The target is a bacterial toxin RNase, an RnlA/LsoA DBD domain-containing protein.

Target sequence: MISEGSELWQYLSPNQRTLAEDGEHILKDSALHENPEPTDYSYLVFPYAKMYEGFLKQLFLDLGIISDHAYGSERFRIGKALSPNLVRRLGGHSAYGQVEHQFGKDLATRLWHTWKEGRNLVFHYFPHNYRALSREQAEDLIAGIVETMNDAVKRTKVLTRAHGKIEERFGRFDNRGVQTA

Starting minibinder sequence: SEALEAAKAELIAEIDDEIRRLQKDPSDEAIDAVLELKFLRHLASRADSIVVLPAPPRPRIVVKELTFGGRGLVSAELDAGGFTFRRGAKFSSS

Co-folded model of the target and the binder:
């Protein structure tokens, strides 16, 4: 799904690359089995959905949209920060507002739509709070996530804008011992 | 084996109970937890082996490794208060 030569692949963290590799493996494995097919294919989406969450936090940190404190905080809620409905309430803390201002409404809307589309398909608040995904629905969500991440890296130019910050952060993980285990 | 299938059924029942508990909560956090639980439910249903470790002084279920298609995929831990996903298992055939 993600080319190892792509700008997106270069931008992904080691943990995000692991999720991408795991997701690719699960996709291949799901295509080869002769057992009765699952009734719910949402398990194909989870590695990519988890990667997208980490990707958005990393992107917003690298673009200066969120602080180091917010990036590390358990209280930070990417879904609220990215919500177009909360722009006025959040002001300068709105990731949607900041992306719209810096890169245009189309990118901000795309990031938000990709965040919510999977959740809307997985979760139905009345009378049942979840749905089964078909294989086609799961594959379409995965493709949408990957395409959105590729578009974001290209349109923000984050690799060139924050190259030194990115290298310093990942290089300093080992030197600082913050994530040595 | 019969022991493996019984362990899978018990784990899946625990996962299904947690999903039902969460389905009244419309928060993004609950939706994300349900997505993760559905992922782990699939792994449990396809597991070739399950290792249940002795619990420390409080009751919990610990699933050290689930194998998927003959590969070690995921370490998972479920305790009395919730479900904890542990990263570390490689998707490999070894």
């Amino acid at each position: 799904m993600i080319s190892e030569g792509s700008e997106l692949w270069q931008y992904l963290s080691p943990n995000q690359r692991t999720l991408a590799e795991d997701g690719e493996h699960i996709l291949k494995d799901s295509a080869l089995h002769e057992n009765p097919e699952p009734t719910d294919y949402s398990y194909l989406v989870f590695p990519y959905a988890k990667m997208y969450e980490g990707f958005l936090k990393q992107l917003f940190l690298d673009l200066g949209i969120i602080s180091d404190h917010a990036y590390g905080s358990e209280r930070f809620r990417i879904g609220k920060a990215l919500s177009p409905n909360l722009v006025r309430r959040l002001g300068g803390h709105s990731a949607y507002g900041q992306v719209e201002h810096q890169f245009g409404k189309d990118l901000a809307t795309r990031l938000w739509h990709t965040w919510k589309e999977g959740r809307n398909l997985v979760f139905h608040y009345f009378p049942h709070n979840y749905r089964a995904l078909s294989r086609e629905q799961a594959e379409d969500l995965i493709a949408g996530i990957v395409e959105t991440m590729n578009d974001a890296v290209k349109r923000t130019k984050v690799l060139t804008r924050a190259h030194g910050k990115i290298e310093e952060r990942f290089g300093r993980f080992d030197n600082r011992g913050v994530q040595t285990a | 084996s019969e022991a493996l299938e019984a362990a899978k059924a018990e784990l899946i029942a625990e996962i299904d109970d947690e999903i039902r508990r969460l389905q009244k909560d419309p928060s993004d956090e609950a939706i994300d937890a349900v997505l993760e639980l559905k992922f782990l439910r699939h792994l449990a249903s396809r597991a070739d082996s399950i290792v249940v470790l002795p619990a420390p002084p409080r009751p919990r279920i610990v699933v050290k490794e689930l194998t998927f298609g003959g590969r070690g995929l995921v370490s998972a831990e479920l305790d009395a208060g919730g479900f904890t996903f542990r990263r570390g298992a490689k998707f490999s055939s070894s």

All structures and outcomes here are computed by structure prediction rather than measured, and real binding may differ.

## Step 1: Arg71Gly

Arg71Gly, in a binder loop, is expected to reduce affinity. The arginine lies against the target's His25 and hydrogen-bonds to it, whereas glycine hardly reaches it, which probably explains the loss. The starting design remains the running best.

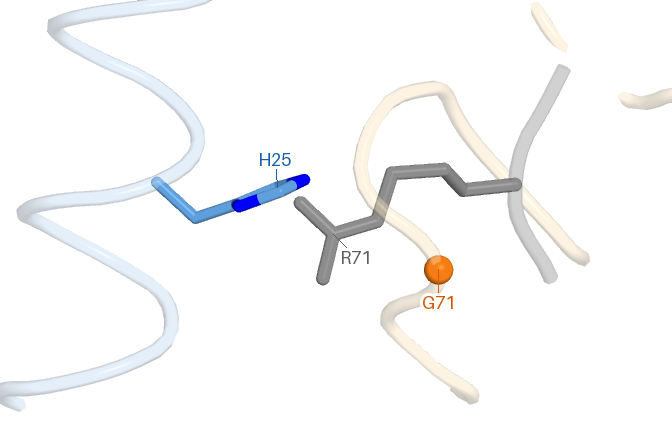
Arg71Gly beside His25, with the old side chain in gray, the new residue in orange and the target in blue. These views use one predicted model apiece and draw its polar contacts as dashes; the discussion ignores those that don't recur across predictions.

## Step 2: Val34Ile/Leu35Phe

With Val34Ile/Leu35Phe, the modelled interaction gets weaker. On the binder's second helix, Val34 rests on the target's Tyr130, and Leu35 on its Ser42 and Phe46. Both replacements add bulk, but the variant cannot be placed reliably, so crowding is only a guess.

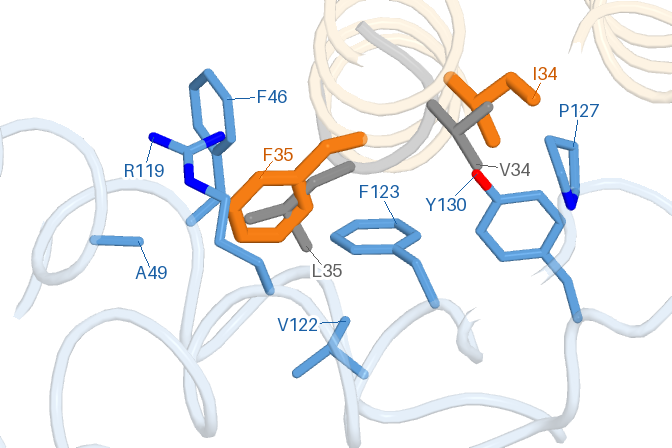
Val34Ile/Leu35Phe with target residues including Phe46, Phe123 and Tyr130.

## Step 3: Phe68Leu

The Phe68Leu variant is expected to be a stronger binder and becomes the running best. On the second strand, Phe68 meets only the target's Asp29. Leucine keeps that contact, adds the target's Ile26 and makes a backbone hydrogen bond to its His25, while binder Leu73 reaches target Asp22. In this pose, the smaller side chain may let the strand settle closer.

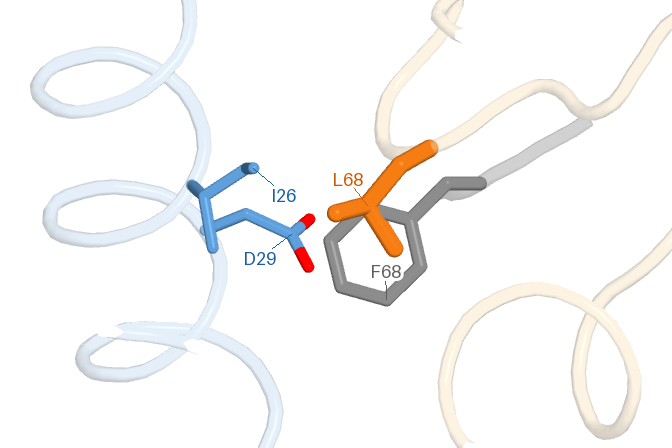
Phe68Leu with the target's Ile26 and Asp29.

## Step 4: Ile31Met/Phe39Ile

Ile31Met/Phe39Ile is expected to reduce affinity sharply. Both sit on the second helix, Ile31 against the target's Arg119 and Phe123, and Phe39 among its Ile26, Tyr43, Phe46 and Pro47. Losing a ring from that hydrophobic patch is a plausible cause, but the new pose is too uncertain to interpret.

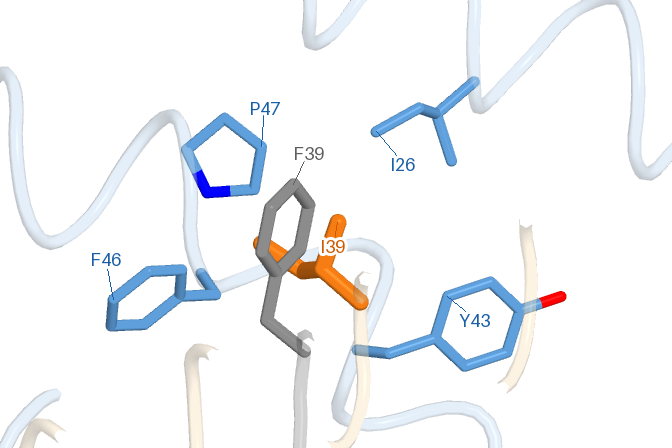
Phe39Ile with the target's Ile26, Tyr43, Phe46 and Pro47.

## Step 5: Phe39Tyr/Leu68Asn

The modelled interaction gets much weaker with Phe39Tyr/Leu68Asn, and no dependable pose emerges. Both replacements bring polar groups to side chains that pack against the target's Ile26. Burying such groups without partners is costly, though either could be responsible.

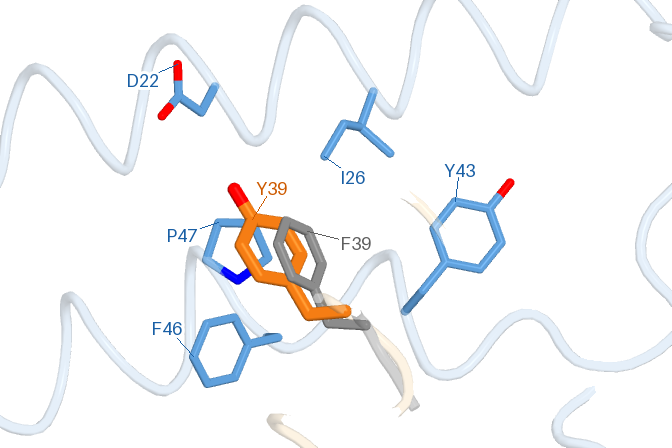
Phe39Tyr with the target's Asp22, Ile26, Tyr43, Phe46 and Pro47.

## Step 6: Leu35Ile/Ala89His

Leu35Ile/Ala89His gives what is expected to be a weaker binder. Ile35 keeps the target's Phe46 and adds its Val122. On the fourth strand, Ala89 grazes target Asn15, and histidine finds no lasting partner. These contacts do not explain the decline, although isoleucine generally suits a helix less well than leucine.

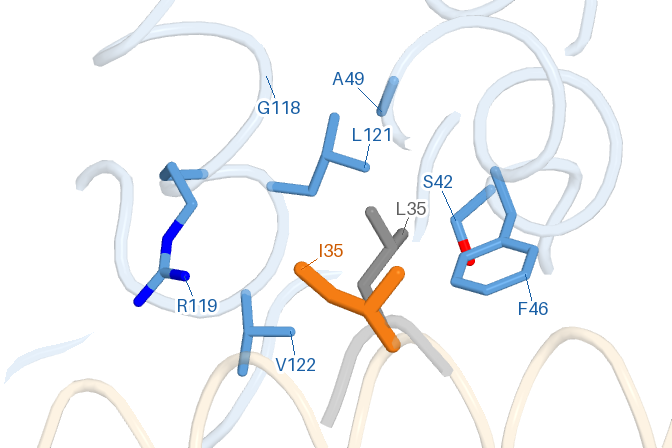
Leu35Ile with target residues including Ser42, Phe46 and Val122.

## Step 7: Leu35Phe

On its own, Leu35Phe is expected to reduce affinity. The ring extends beyond the target's Phe46 to Ala49, Val122 and Phe123, and binder His42 gains a hydrogen bond to target Tyr43. However, binder Pro26 leaves target Phe123, and binder Ile31 leaves target Arg119. The bigger group seems to gain contacts at its neighbours' expense.

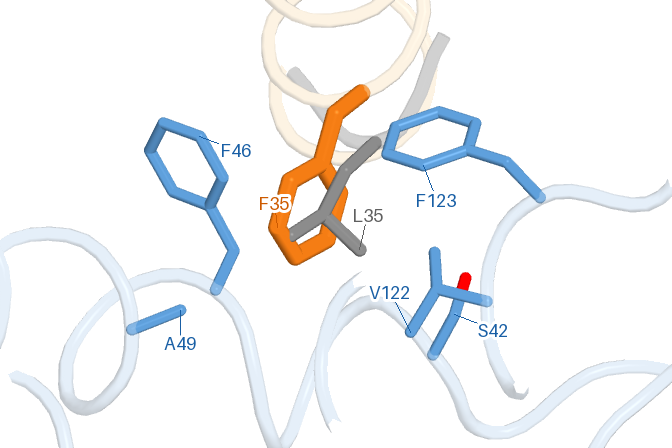
Leu35Phe with the target's Ser42, Phe46, Ala49, Val122 and Phe123.

## Step 8: Ile31Tyr/Arg46Trp

Ile31Tyr/Arg46Trp makes the modelled interaction weaker. Tyr31 adds the target's Val122 to Arg119 and Phe123. Further along the helix, binder position 46 trades a salt bridge with target Asp29 for packing on His33. The pose shifts and binder Pro26 loses target Phe123, so either the missing charge or the extra bulk could matter.

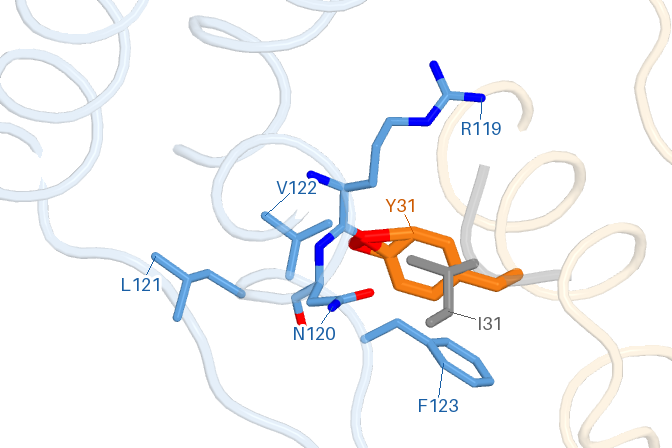
Ile31Tyr with target residues including Arg119, Val122 and Phe123.

## Step 9: Val34Ile

The single replacement Val34Ile is expected to yield a weaker binder. Neither side chain holds a consistent target contact here, yet the pose moves. Binder Glu36 gains a salt bridge to target Lys50, and binder His42 engages target Pro38 and Tyr43. Meanwhile, binder Pro26 and Ile31 part from target Phe123 and Arg119, respectively. The effect appears indirect.

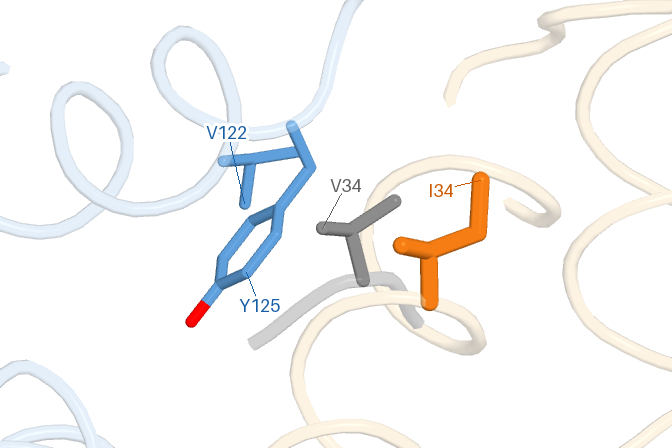
Val34Ile with the target's Val122 and Tyr125.

## Step 10: Lys38Arg/Phe91Tyr

Lys38Arg/Phe91Tyr is expected to reduce affinity. Arg38, on the second helix, keeps the salt bridge to target Asp40 and adds a hydrogen bond to Tyr130. Tyr91, in a loop, hydrogen-bonds to target Asp22, which Phe91 only leans on, and reaches Leu19 and Phe46. But the binder shifts, losing the same Pro26 and Ile31 contacts as in step 9, which may outweigh these gains.

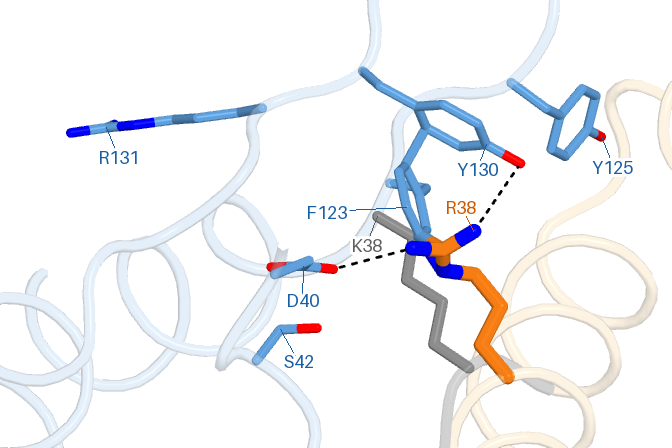
Lys38Arg with target residues including Asp40 and Tyr130.

## Step 11: Leu68Phe/Arg87Leu

With Leu68Phe/Arg87Leu, the modelled interaction gets much stronger, and this becomes the running best. The pose changes, and position 68 leaves the target's His25, Ile26 and Asp29 for its Leu19, Asp22, Phe46 and Pro47, a largely hydrophobic site suited to a ring. Binder Leu66 joins it on Phe46. The backbones of binder Gly69 and Gly70 hydrogen-bond to target Asp22, which loses its salt bridge with binder Arg71.

Since Phe68 restores the starting residue, the large predicted gain over the start belongs to Arg87Leu. Arg87, on the fourth strand, only brushes target Leu19, and Leu87 has no stable target contact. Removing the long, charged side chain may let the strands seat differently.

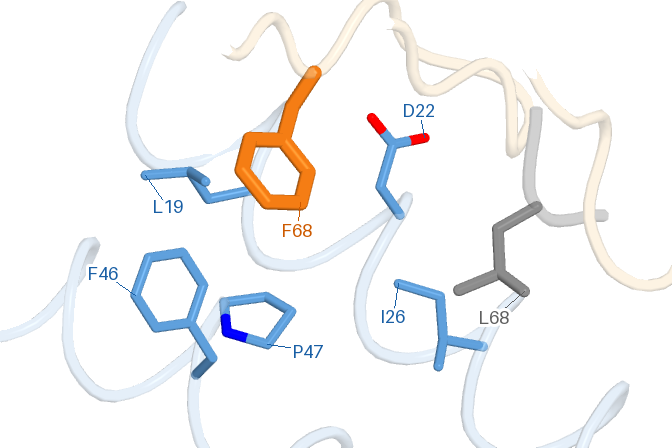
Leu68Phe with the target's Leu19, Asp22, Ile26, Phe46 and Pro47, the old binder overlaid on the new pose.

## Step 12: Gln23Gly/Lys38Val

Gln23Gly/Lys38Val leaves expected affinity about the same, so the running best stands. The first helix loses Gln23's hydrogen bond to target Asn129, and the second loses Lys38's salt bridge to target Asp40. New packing may compensate: binder Ile19, Val34 and Val38 all meet the target's Tyr125.

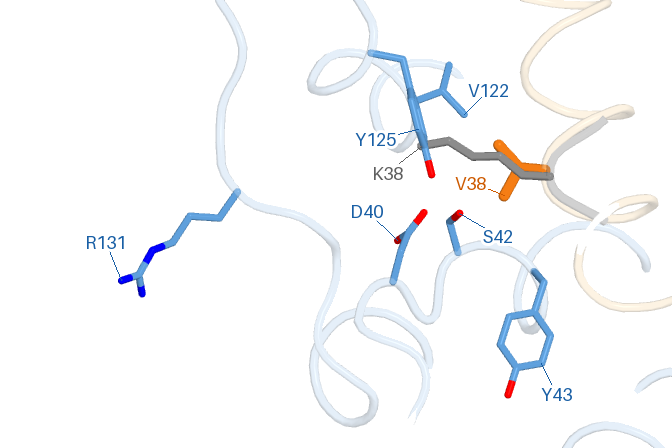
Lys38Val with target residues including Asp40 and Tyr125.

## Step 13: Asp32His/Phe39Thr

The Asp32His/Phe39Thr variant is expected to be a far weaker binder. Histidine gives up Asp32's salt bridge to target Arg119, and the small, polar threonine keeps only Phe46 from the target's hydrophobic patch. Either loss could be serious, and a new salt bridge from binder Asp28 to target Lys116 does not make up for them.

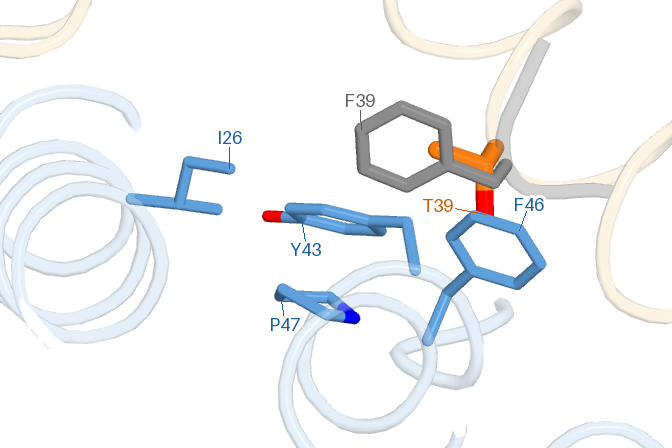
Phe39Thr with the target's Ile26, Tyr43, Phe46 and Pro47.

## Step 14: Leu22Phe/Ile31Met

The modelled interaction hardly changes with Leu22Phe/Ile31Met, and the pair is not kept. Phe22, on the first helix, only skims the target's Phe123, while Met31 covers its Arg119 and Phe123 as isoleucine does. This tolerance points to Phe39Ile as the likelier problem in step 4, although the background differs.

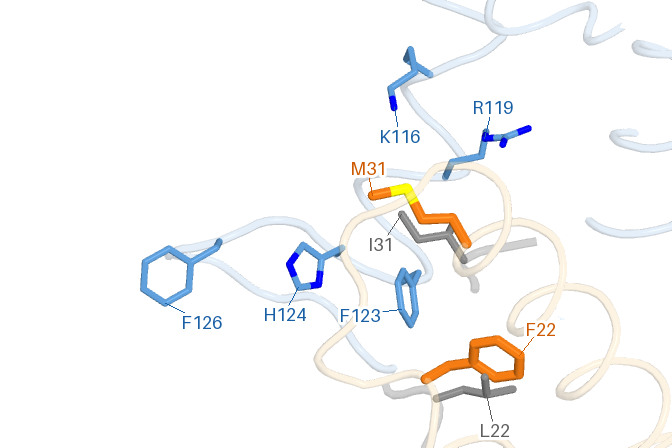
Leu22Phe/Ile31Met with target residues including Arg119 and Phe123.

## Step 15: Phe39Trp/Phe68Ile

Phe39Trp/Phe68Ile is expected to reduce affinity greatly. Tryptophan keeps all of Phe39's partners, but Ile68 loses the target's Leu19, Phe46 and Pro47, retaining only Asp22. Backbone hydrogen bonds from binder Gly69 to target Asp22 and binder Arg71 to target Glu21 also disappear. The contacts implicate position 68, though the bulkier tryptophan could contribute.

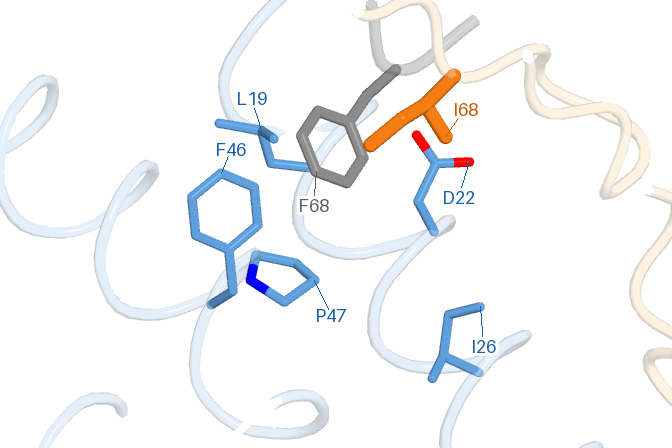
Phe68Ile with the target's Leu19, Asp22, Ile26, Phe46 and Pro47.

## Step 16: Asp28Tyr

Asp28Tyr is expected to leave affinity essentially unchanged and is not carried forward. Neither residue at this position on the second helix engages the target consistently, so there is little to gain or lose.

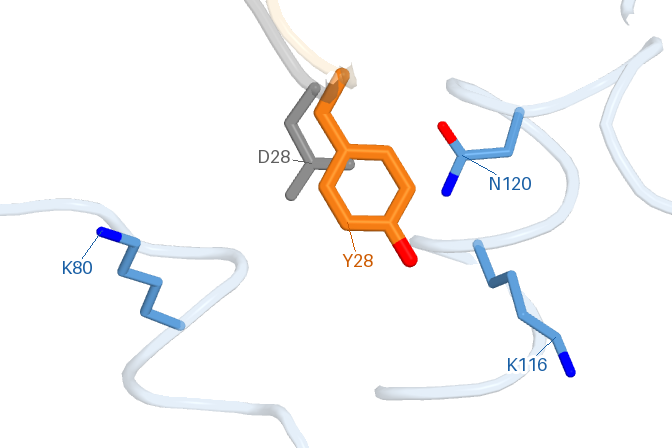
Asp28Tyr with the target's Lys80, Lys116 and Asn120.

## Step 17: Phe91Leu

With Phe91Leu, the modelled interaction stays about as strong, and the running best is retained. Leucine keeps the target's Ile26 but releases His25 and Asp29. Binder Ser92 loses its backbone hydrogen bond to target Asp29, while binder Arg46 gains a hydrogen bond to target His33, perhaps offsetting the loss.

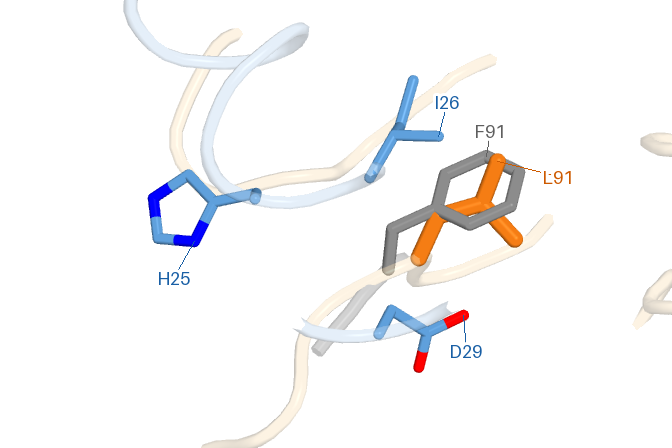
Phe91Leu with the target's His25, Ile26 and Asp29.

## What the predictions favor

The overall best comes from step 11 and differs from the start only by Arg87Leu. It is expected to be a much stronger binder, with a confidently modelled interface.

Final sequence: SEALEAAKAELIAEIDDEIRRLQKDPSDEAIDAVLELKFLRHLASRADSIVVLPAPPRPRIVVKELTFGGRGLVSAELDAGGFTFRLGAKFSSS

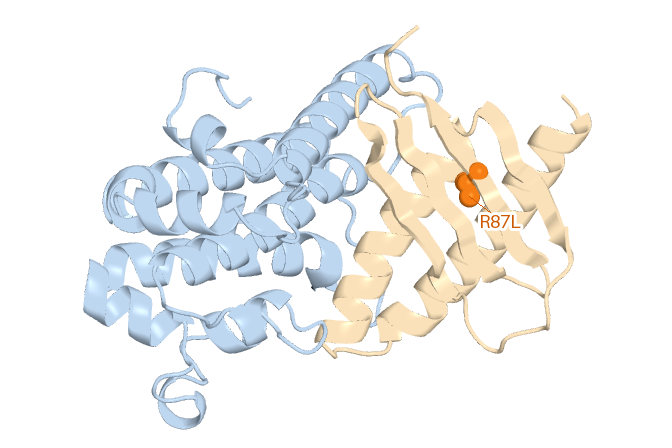
The final complex, with the target in pale blue, the binder in pale orange and the changed side chain, Leu87, as orange spheres.

The predictions favor hydrophobic cover around the target's Phe46, supplied by binder Leu35, Phe39, Leu66 and Phe68. Phenylalanine looks best at 39, where it also meets the target's Ile26, Tyr43 and Pro47, though this position is never changed alone. At 68, the ring pays off alongside Leu87, which is preferred to arginine despite making no lasting target contact.

Around this core, the models favor a medium-sized hydrophobic residue at binder position 31, against target Arg119 and Phe123, and a glycine-rich turn at 69–72 offering its backbone to target Asp22. Binder Asp32 and Arg46 pair with target Arg119 and Asp29, and both charges seem worth keeping. Binder positions 22, 23, 28 and 38 appear more forgiving, and 91 accepts leucine.

Avoid extra bulk at binder positions 34 and 35, and treat smaller or polar groups at 39 and 68 as risky in the final pose. Added contacts are not expected to help when they come at the cost of neighbouring packing.